Q: What is the target?

A: It is the ribonuclease VapC from Emticicia, or possibly one domain of it. The binder is a nanobody.

Q: Here are the starting sequences, each numbered sequentially, without an antibody numbering scheme.

Target: MVLLDTNVIIGYIRKDVSCPPERFISIITVGELKAFSIKSKWGAEKRLRLNKYLQTLQVLDIDEKISDIYAEIDAFSQGLHPEKKLTISSRNMGKNDLWIAATAYFFDIPLQTTDNDFDHLTEFGLKLDKASL

Nanobody: DVQLVESGGGLVQPGGSLRLSCAASESVFKGRSMAWYRQGPGEQRELVAVISAYDGTIYADSVKGRFTISRDNAKNMVYLLMSNLRPEDTAVYYCNRVNAGPWGQGTQVTVSS

Structure prediction before any mutation:
């Protein structure tokens, strides 16, 4: 089981390859993918691929218990957590990235990403799967 | 090493109910997401349901609204309440940590008219 970041899904769509089984996306990523398809002016073929992936991938919603994890990750990332100490430079994460990381952590599944913005969260206990696209 | 014992399987008529149990060692269970998987004859093992350490749940589309996963953290137990069972639910059911390798013997569920 793996949670896929937005850029990983964009890679699958561009290469027109099947997504492996037991892959999930956040509802936040669904919004980002739809916005990206509009801003990038995707044609009918890429829009059909997007719709196919959204129908086959299981979408994970956010809920109140995930918001608790969101708050923990944000405080940790900024070096302001009272009990969990960040040993590297603090950072102000993007709000969507906070929700995506909180979702992966909440379910104890790896986040697959090409992004370095999550790397400090391995100290928090987030499992990362660094993909090369 | 890894200690996973599934139980509660059996023969049931369509529309019936069963409750599966999974006893795990503390080292397997504590702080981890737990899952039920199933494997039908000649099929690959597939995910049925997940429960996180925070009681968040994920269900396969084929079982949503019929199956309920739960956990007892004090007893290191995971449960699967299966309702409105169908012949296609016939499988060996396995419990494990999410994305983990060592499997128990499983428990057979047979739904037959």

Where is the site?

A: It spans the target's helical residues Lys65, Ile69, Tyr105, Phe106 and Phe107, strand residues Phe24, Gln58 and Leu60, and loop residues Met1, Pro21, Glu22, Asp108 and Ile109. All the structures and outcomes here are predictions from modelling, and none has been checked by experiment. Each design is compared with the parent, the best design up to that point.

Q: What happens with Y54R and I58L, both in CDR2?

A: The pair outperforms the starting nanobody in silico and becomes the parent. The binder's Tyr54 lies against the target's Ile69, Tyr105 and Phe106, with a backbone hydrogen bond to Lys65. Arg54 keeps the two aromatic neighbors and bonds to Tyr105's backbone instead. The binder's Ile58 touches the target's Phe24, Leu60 and Phe107, while Leu58 also reaches Met1 and Ile109, suggesting a better fit to this hydrophobic patch.

The pose shifts too. The binder's Arg32 loses its salt bridge to the target's Asp108, its Ser33 gains a hydrogen bond there, and its Asp61 and Lys64 meet the target's Gln58. Neither replacement can take the credit alone.

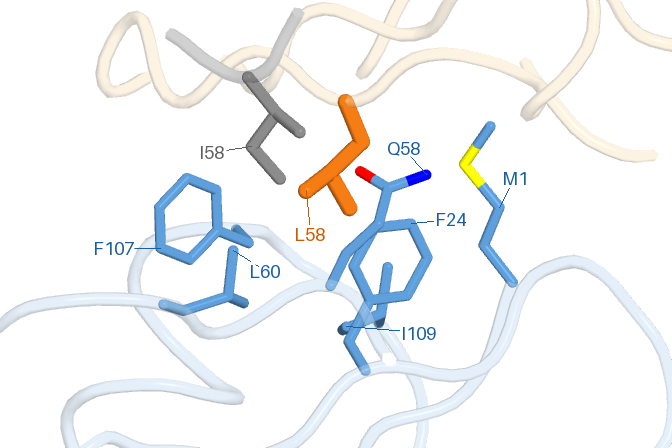
I58L is shown with the old side chain in gray, the new one in orange, and target residues including Met1, Phe24, Leu60, Phe107 and Ile109 in blue. Only one of the repeated predictions is pictured each time, with dashes for its possible hydrogen bonds; some don't hold up in repeat predictions, and the text doesn't count them.

Q: What about S52I, also in CDR2?

A: It is predicted to be severely damaging. The binder's Ser52 hydrogen-bonds to the backbone of the target's Phe106 and rests against Phe107. With isoleucine, the model cannot place the nanobody reliably. Losing the hydroxyl and adding bulk could both contribute.

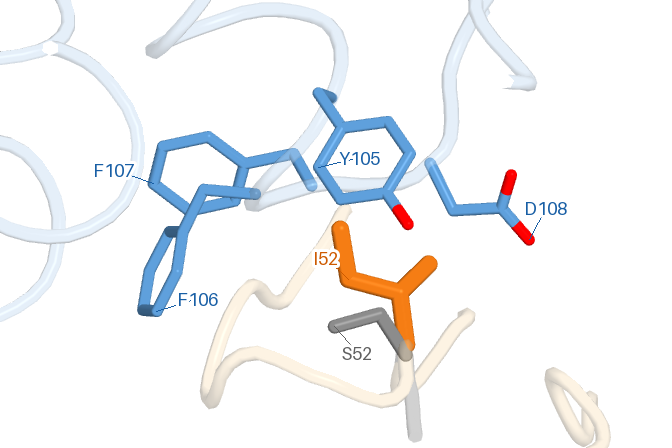
S52I is laid onto the parent's pose beside the target's Tyr105, Phe106, Phe107 and Asp108.

Q: How does V50K fare, at the start of CDR2?

A: It outperforms the parent by a wide margin in silico and is carried forward. The binder's Val50 contacts only the target's Met1, whereas Lys50 extends to Asp108 and hydrogen-bonds to its backbone. A long side chain with a positive tip plausibly suits this acidic edge of the hydrophobic patch.

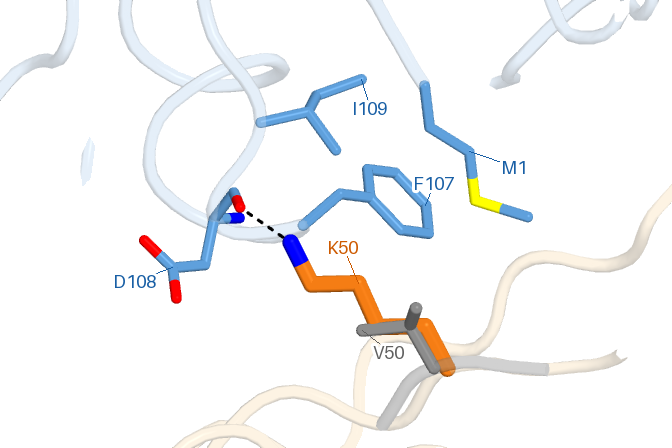
V50K appears with the target's Met1, Phe107, Asp108 and Ile109.

Q: And T57R, in the same loop?

A: This replacement is predicted to be tolerated, with no clear gain, so the parent stays. Threonine and arginine both merely graze the target's Phe107, which probably leaves the side chain little to contribute.

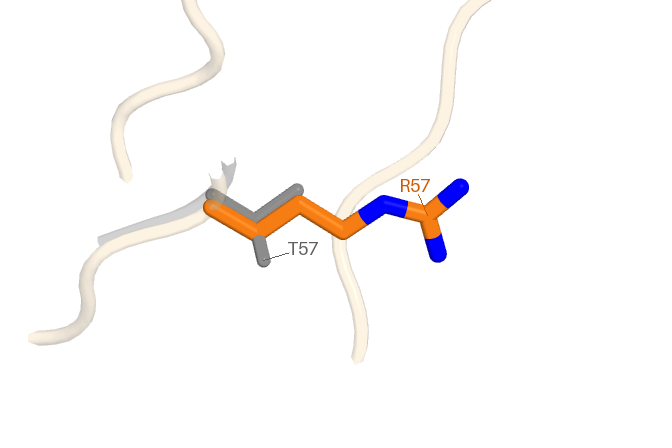
T57R is shown with no target residue close enough to draw.

Q: What do D55L and L58R do together?

A: They underperform badly in silico, and no dependable pose emerges. In the parent, the binder's Asp55 only brushes the target's Lys65 and Phe106, while its Leu58 sits in the hydrophobic patch. Burying a charge there is a likely problem, though removing an acid near Lys65 may also matter.

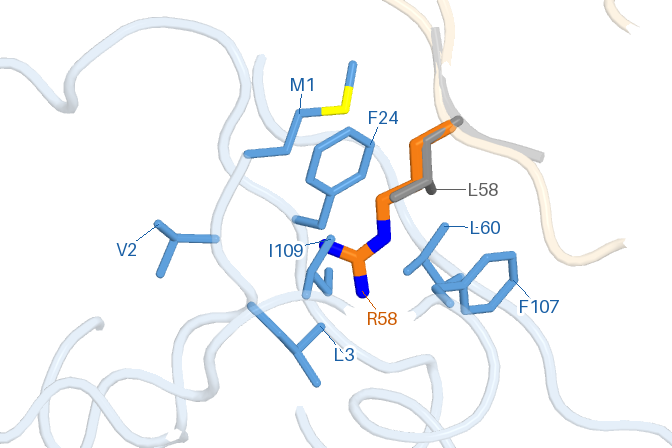
L58R is overlaid on the parent's pose among target residues including Met1, Phe24, Leu60, Phe107 and Ile109.

Q: How about S52L with Y59S?

A: The prediction is heavy damage, with the binding position left uncertain. Leucine cannot supply the side-chain hydrogen bond from the binder's Ser52 to the target's Phe106. The binder's Tyr59 bonds to the target's Gln58 through its own backbone, which serine could in principle do too. Position 52 is the likelier cause, but the pair does not prove it.

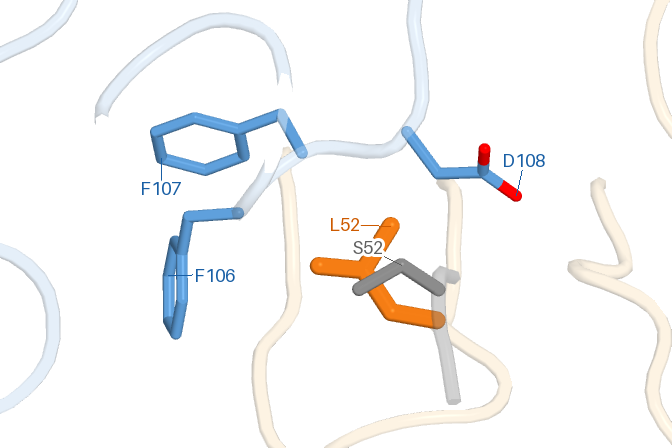
S52L is drawn near the target's Phe106, Phe107 and Asp108.

Q: What comes of R54P and Y59F?

A: This design falls far below the parent in silico and has no trustworthy pose. Proline removes the binder's Arg54 side chain, which lies along the target's Tyr105 and Phe106, and it may distort the loop. Phenylalanine at 59 only drops a hydroxyl, so it seems the milder change, though the effects are not separated.

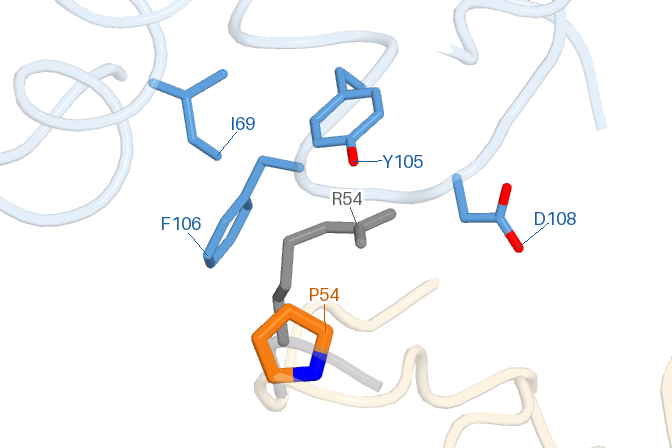
R54P is set onto the parent's pose by the target's Ile69, Tyr105, Phe106 and Asp108.

Q: What does Y59H do alone?

A: It is predicted to be tolerated, about level with the parent, and is not kept. The binder's His59 makes the same backbone hydrogen bond to the target's Gln58 as tyrosine, consistent with a contact that needs no particular ring.

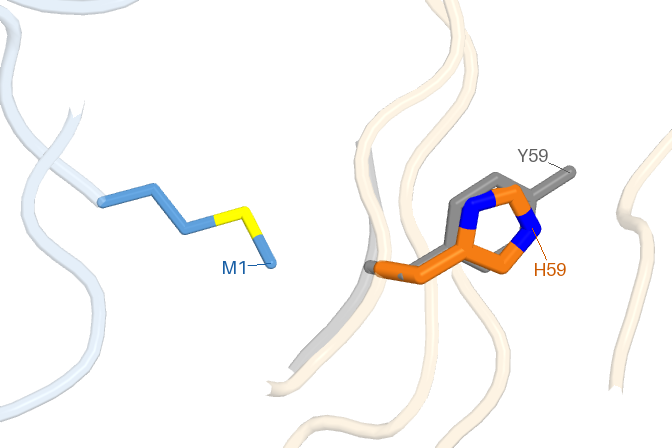
Y59H is shown with the target's Met1.

Q: And G56E, within the CDR2 loop?

A: Glutamate is predicted to be strongly damaging. The binder's Gly56 just skims the target's Phe106 and Phe107, yet the variant cannot be positioned with confidence. There may be no room for a side chain, or the loop may need a backbone shape that glycine adopts easily.

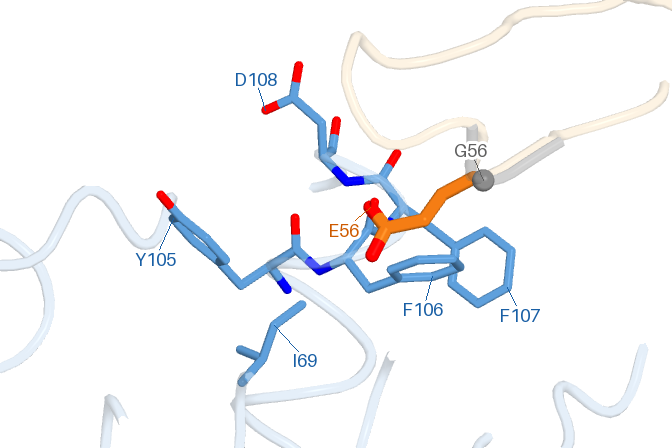
G56E is superimposed on the parent's pose near the target's Ile69, Tyr105, Phe106, Phe107 and Asp108.

Q: What about a hydrophobic residue there, G56I?

A: It also underperforms greatly in silico, again without a reliable pose. Isoleucine might seem a match for the target's two phenylalanines, but since charged and nonpolar residues both fare poorly, space or loop shape is a better explanation than polarity.

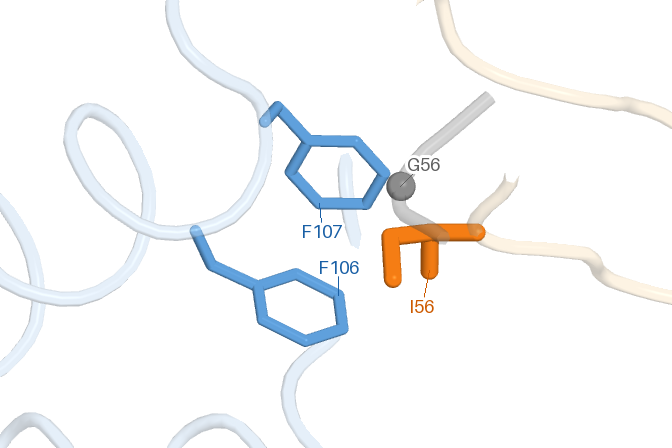
G56I is pictured beside the target's Phe106 and Phe107.

Q: How does S52F with T57N turn out?

A: Severe damage is predicted, and the model settles on no convincing arrangement. The binder's Thr57 has only a glancing contact with the target's Phe107 and tolerates arginine. Suspicion therefore falls on Phe52, which replaces the small hydrogen-bonding serine with a bulky ring, although Asn57 is not assessed alone.

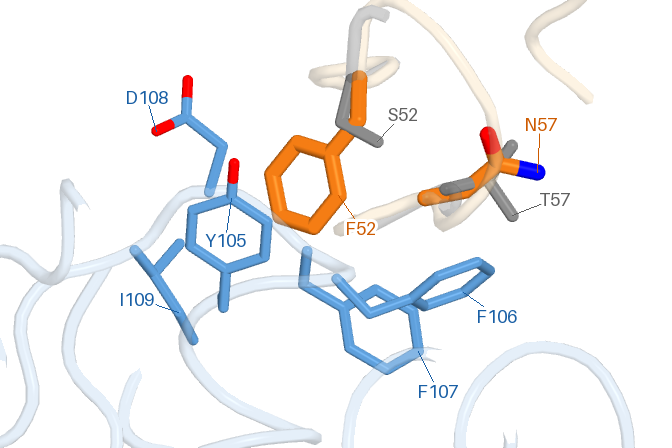
S52F and T57N are laid onto the parent's pose near the target's Tyr105, Phe106, Phe107, Asp108 and Ile109.

Q: What happens when T57R is paired with Y59V?

A: The combination is predicted to be advantageous and becomes the parent. The binder's Arg57 still only grazes the target's Phe107, and its Val59 keeps the backbone bond to the target's Gln58. The new contacts come from the binder's framework Asp61, which now touches the target's Glu22 and hydrogen-bonds to its backbone. Since T57R alone is neutral, valine or the pairing probably matters, perhaps by letting this stretch settle closer.

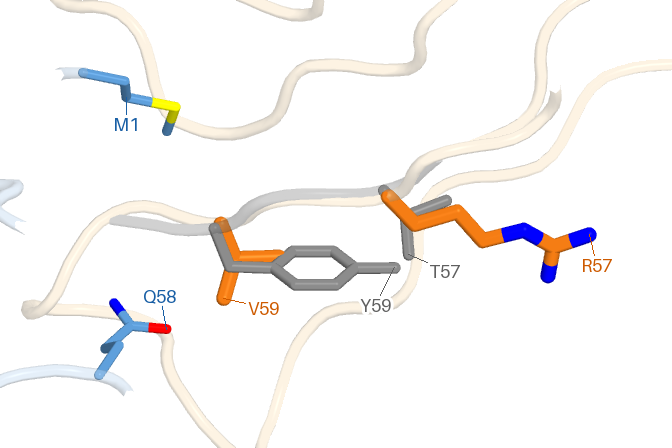
Y59V and T57R are shown with the target's Met1 and Gln58.

Q: What is the effect of K50G?

A: It underperforms the parent in silico. The binder's Lys50 by now lies against the target's Met1 as well as Asp108, and still bonds to Asp108's backbone. Glycine keeps only a faint touch on Met1, and the binder's Asp61 also loses its packing against the target's Glu22. This supports the value of lysine's reach.

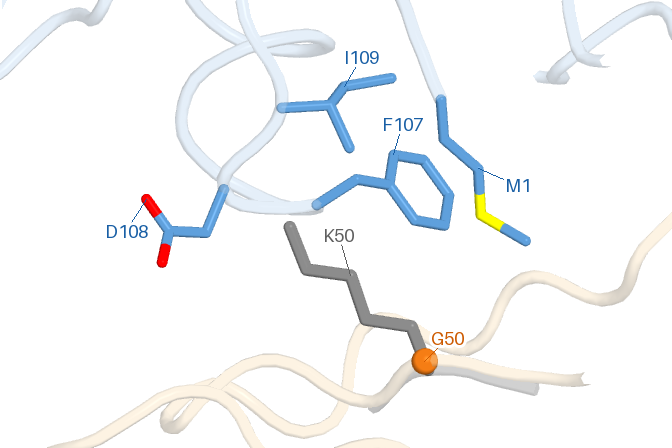
K50G is drawn with the target's Met1, Phe107, Asp108 and Ile109.

Q: What if R54Y and L58I restore those two starting residues?

A: The reversal is predicted to be very damaging. The binder's Tyr54 still touches the target's Tyr105 and Phe106, and hydrogen-bonds to Tyr105, though no longer to its backbone. The binder's Ile58 misses the target's Leu60 and Ile109. The binder's Lys50 gains a salt bridge to the target's Asp108 but leaves Met1, and the binder's Ala60 leaves the target's Glu22. The salt bridge apparently cannot offset the poorer packing, and again the two replacements cannot be judged separately.

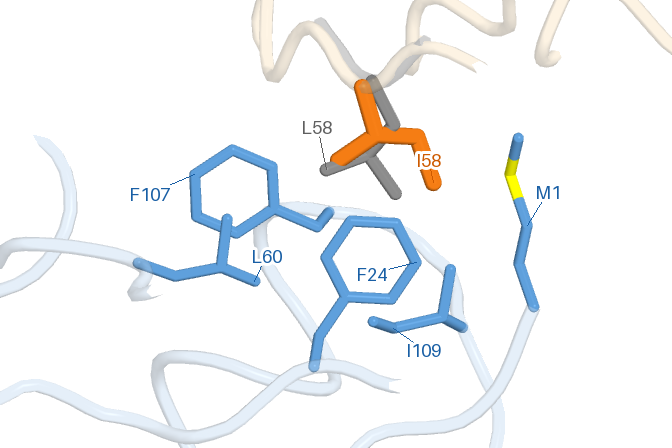
L58I appears among the target's Met1, Phe24, Leu60, Phe107 and Ile109.

Q: And R54Y with G56S?

A: This design underperforms sharply in silico, with no credible placement. It gives up the binder's Arg54, which bonds to the backbone of the target's Tyr105, and adds a side chain at position 56 beside the target's Phe106 and Phe107. Even serine may be too much there, but the tyrosine could share the blame.

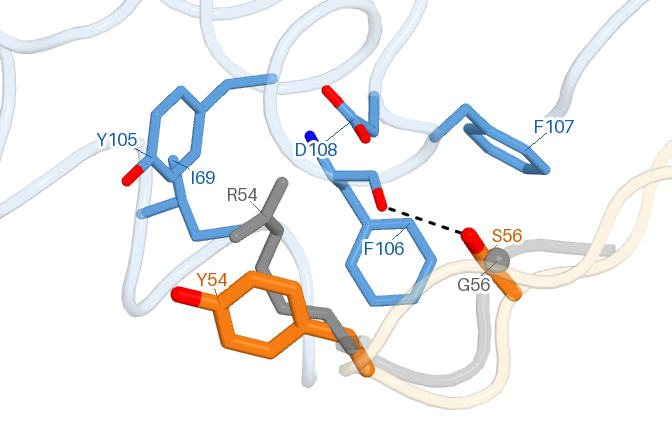
R54Y and G56S are shown near the target's Ile69, Tyr105, Phe106, Phe107 and Asp108.

Q: How does R57Q do?

A: Glutamine is predicted to be tolerated but brings no clear advantage, so the parent stays. Like arginine, it hardly meets the target's Phe107, suggesting that the positive charge at 57 is dispensable.

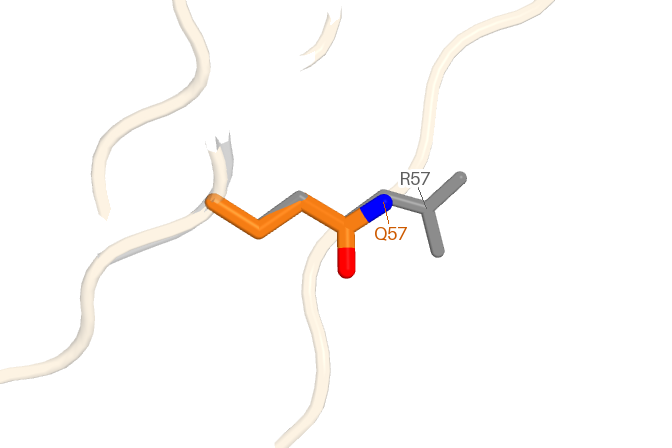
R57Q is displayed with no target residue near enough to draw.

Q: Which design is best overall?

A: The one carrying V50K, Y54R, T57R, I58L and Y59V. It far outperforms the start in silico, and its interface is modelled with confidence.

Final nanobody: DVQLVESGGGLVQPGGSLRLSCAASESVFKGRSMAWYRQGPGEQRELVAKISARDGRLVADSVKGRFTISRDNAKNMVYLLMSNLRPEDTAVYYCNRVNAGPWGQGTQVTVSS

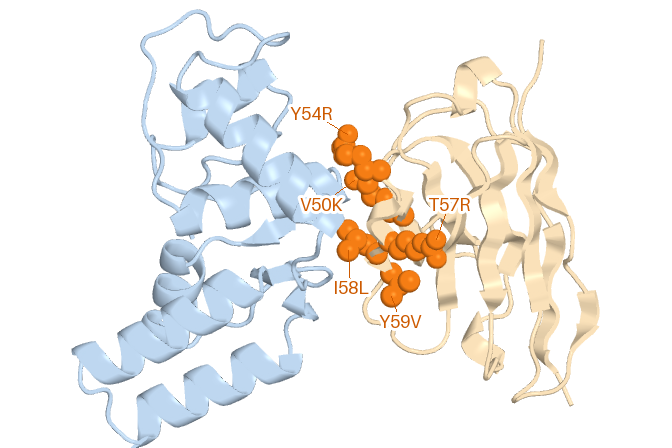
The whole final complex is shown with the target in pale blue, the binder in pale orange, and side chains that differ from the start as orange spheres.

Q: What does this target want from a binder?

A: The predictions favor an interface carried mainly by CDR2. They favor lysine at the binder's position 50, reaching the target's Asp108, and a small hydrogen-bonding serine at 52, against the backbone of the target's Phe106. Arginine at 54 and leucine at 58 are favored as a pair, the first along the target's Tyr105 and Phe106, the second in its patch of Met1, Phe24, Leu60, Phe107 and Ile109. Position 56 does best as glycine.

Position 57 accepts several polar residues, and 59 contributes through its backbone, with valine in the best design. Around this core, the binder's Ser33 bonds to the target's Asp108, its Asp55 forms a salt bridge with the target's Lys65, and its framework meets the target's Glu22 and Gln58.

The predictions argue against bulky hydrophobic residues at 52, added side chains at 56 and removing the side chain at 50. Proline at 54 and a charge at 58 also look risky, though each appears only alongside another replacement.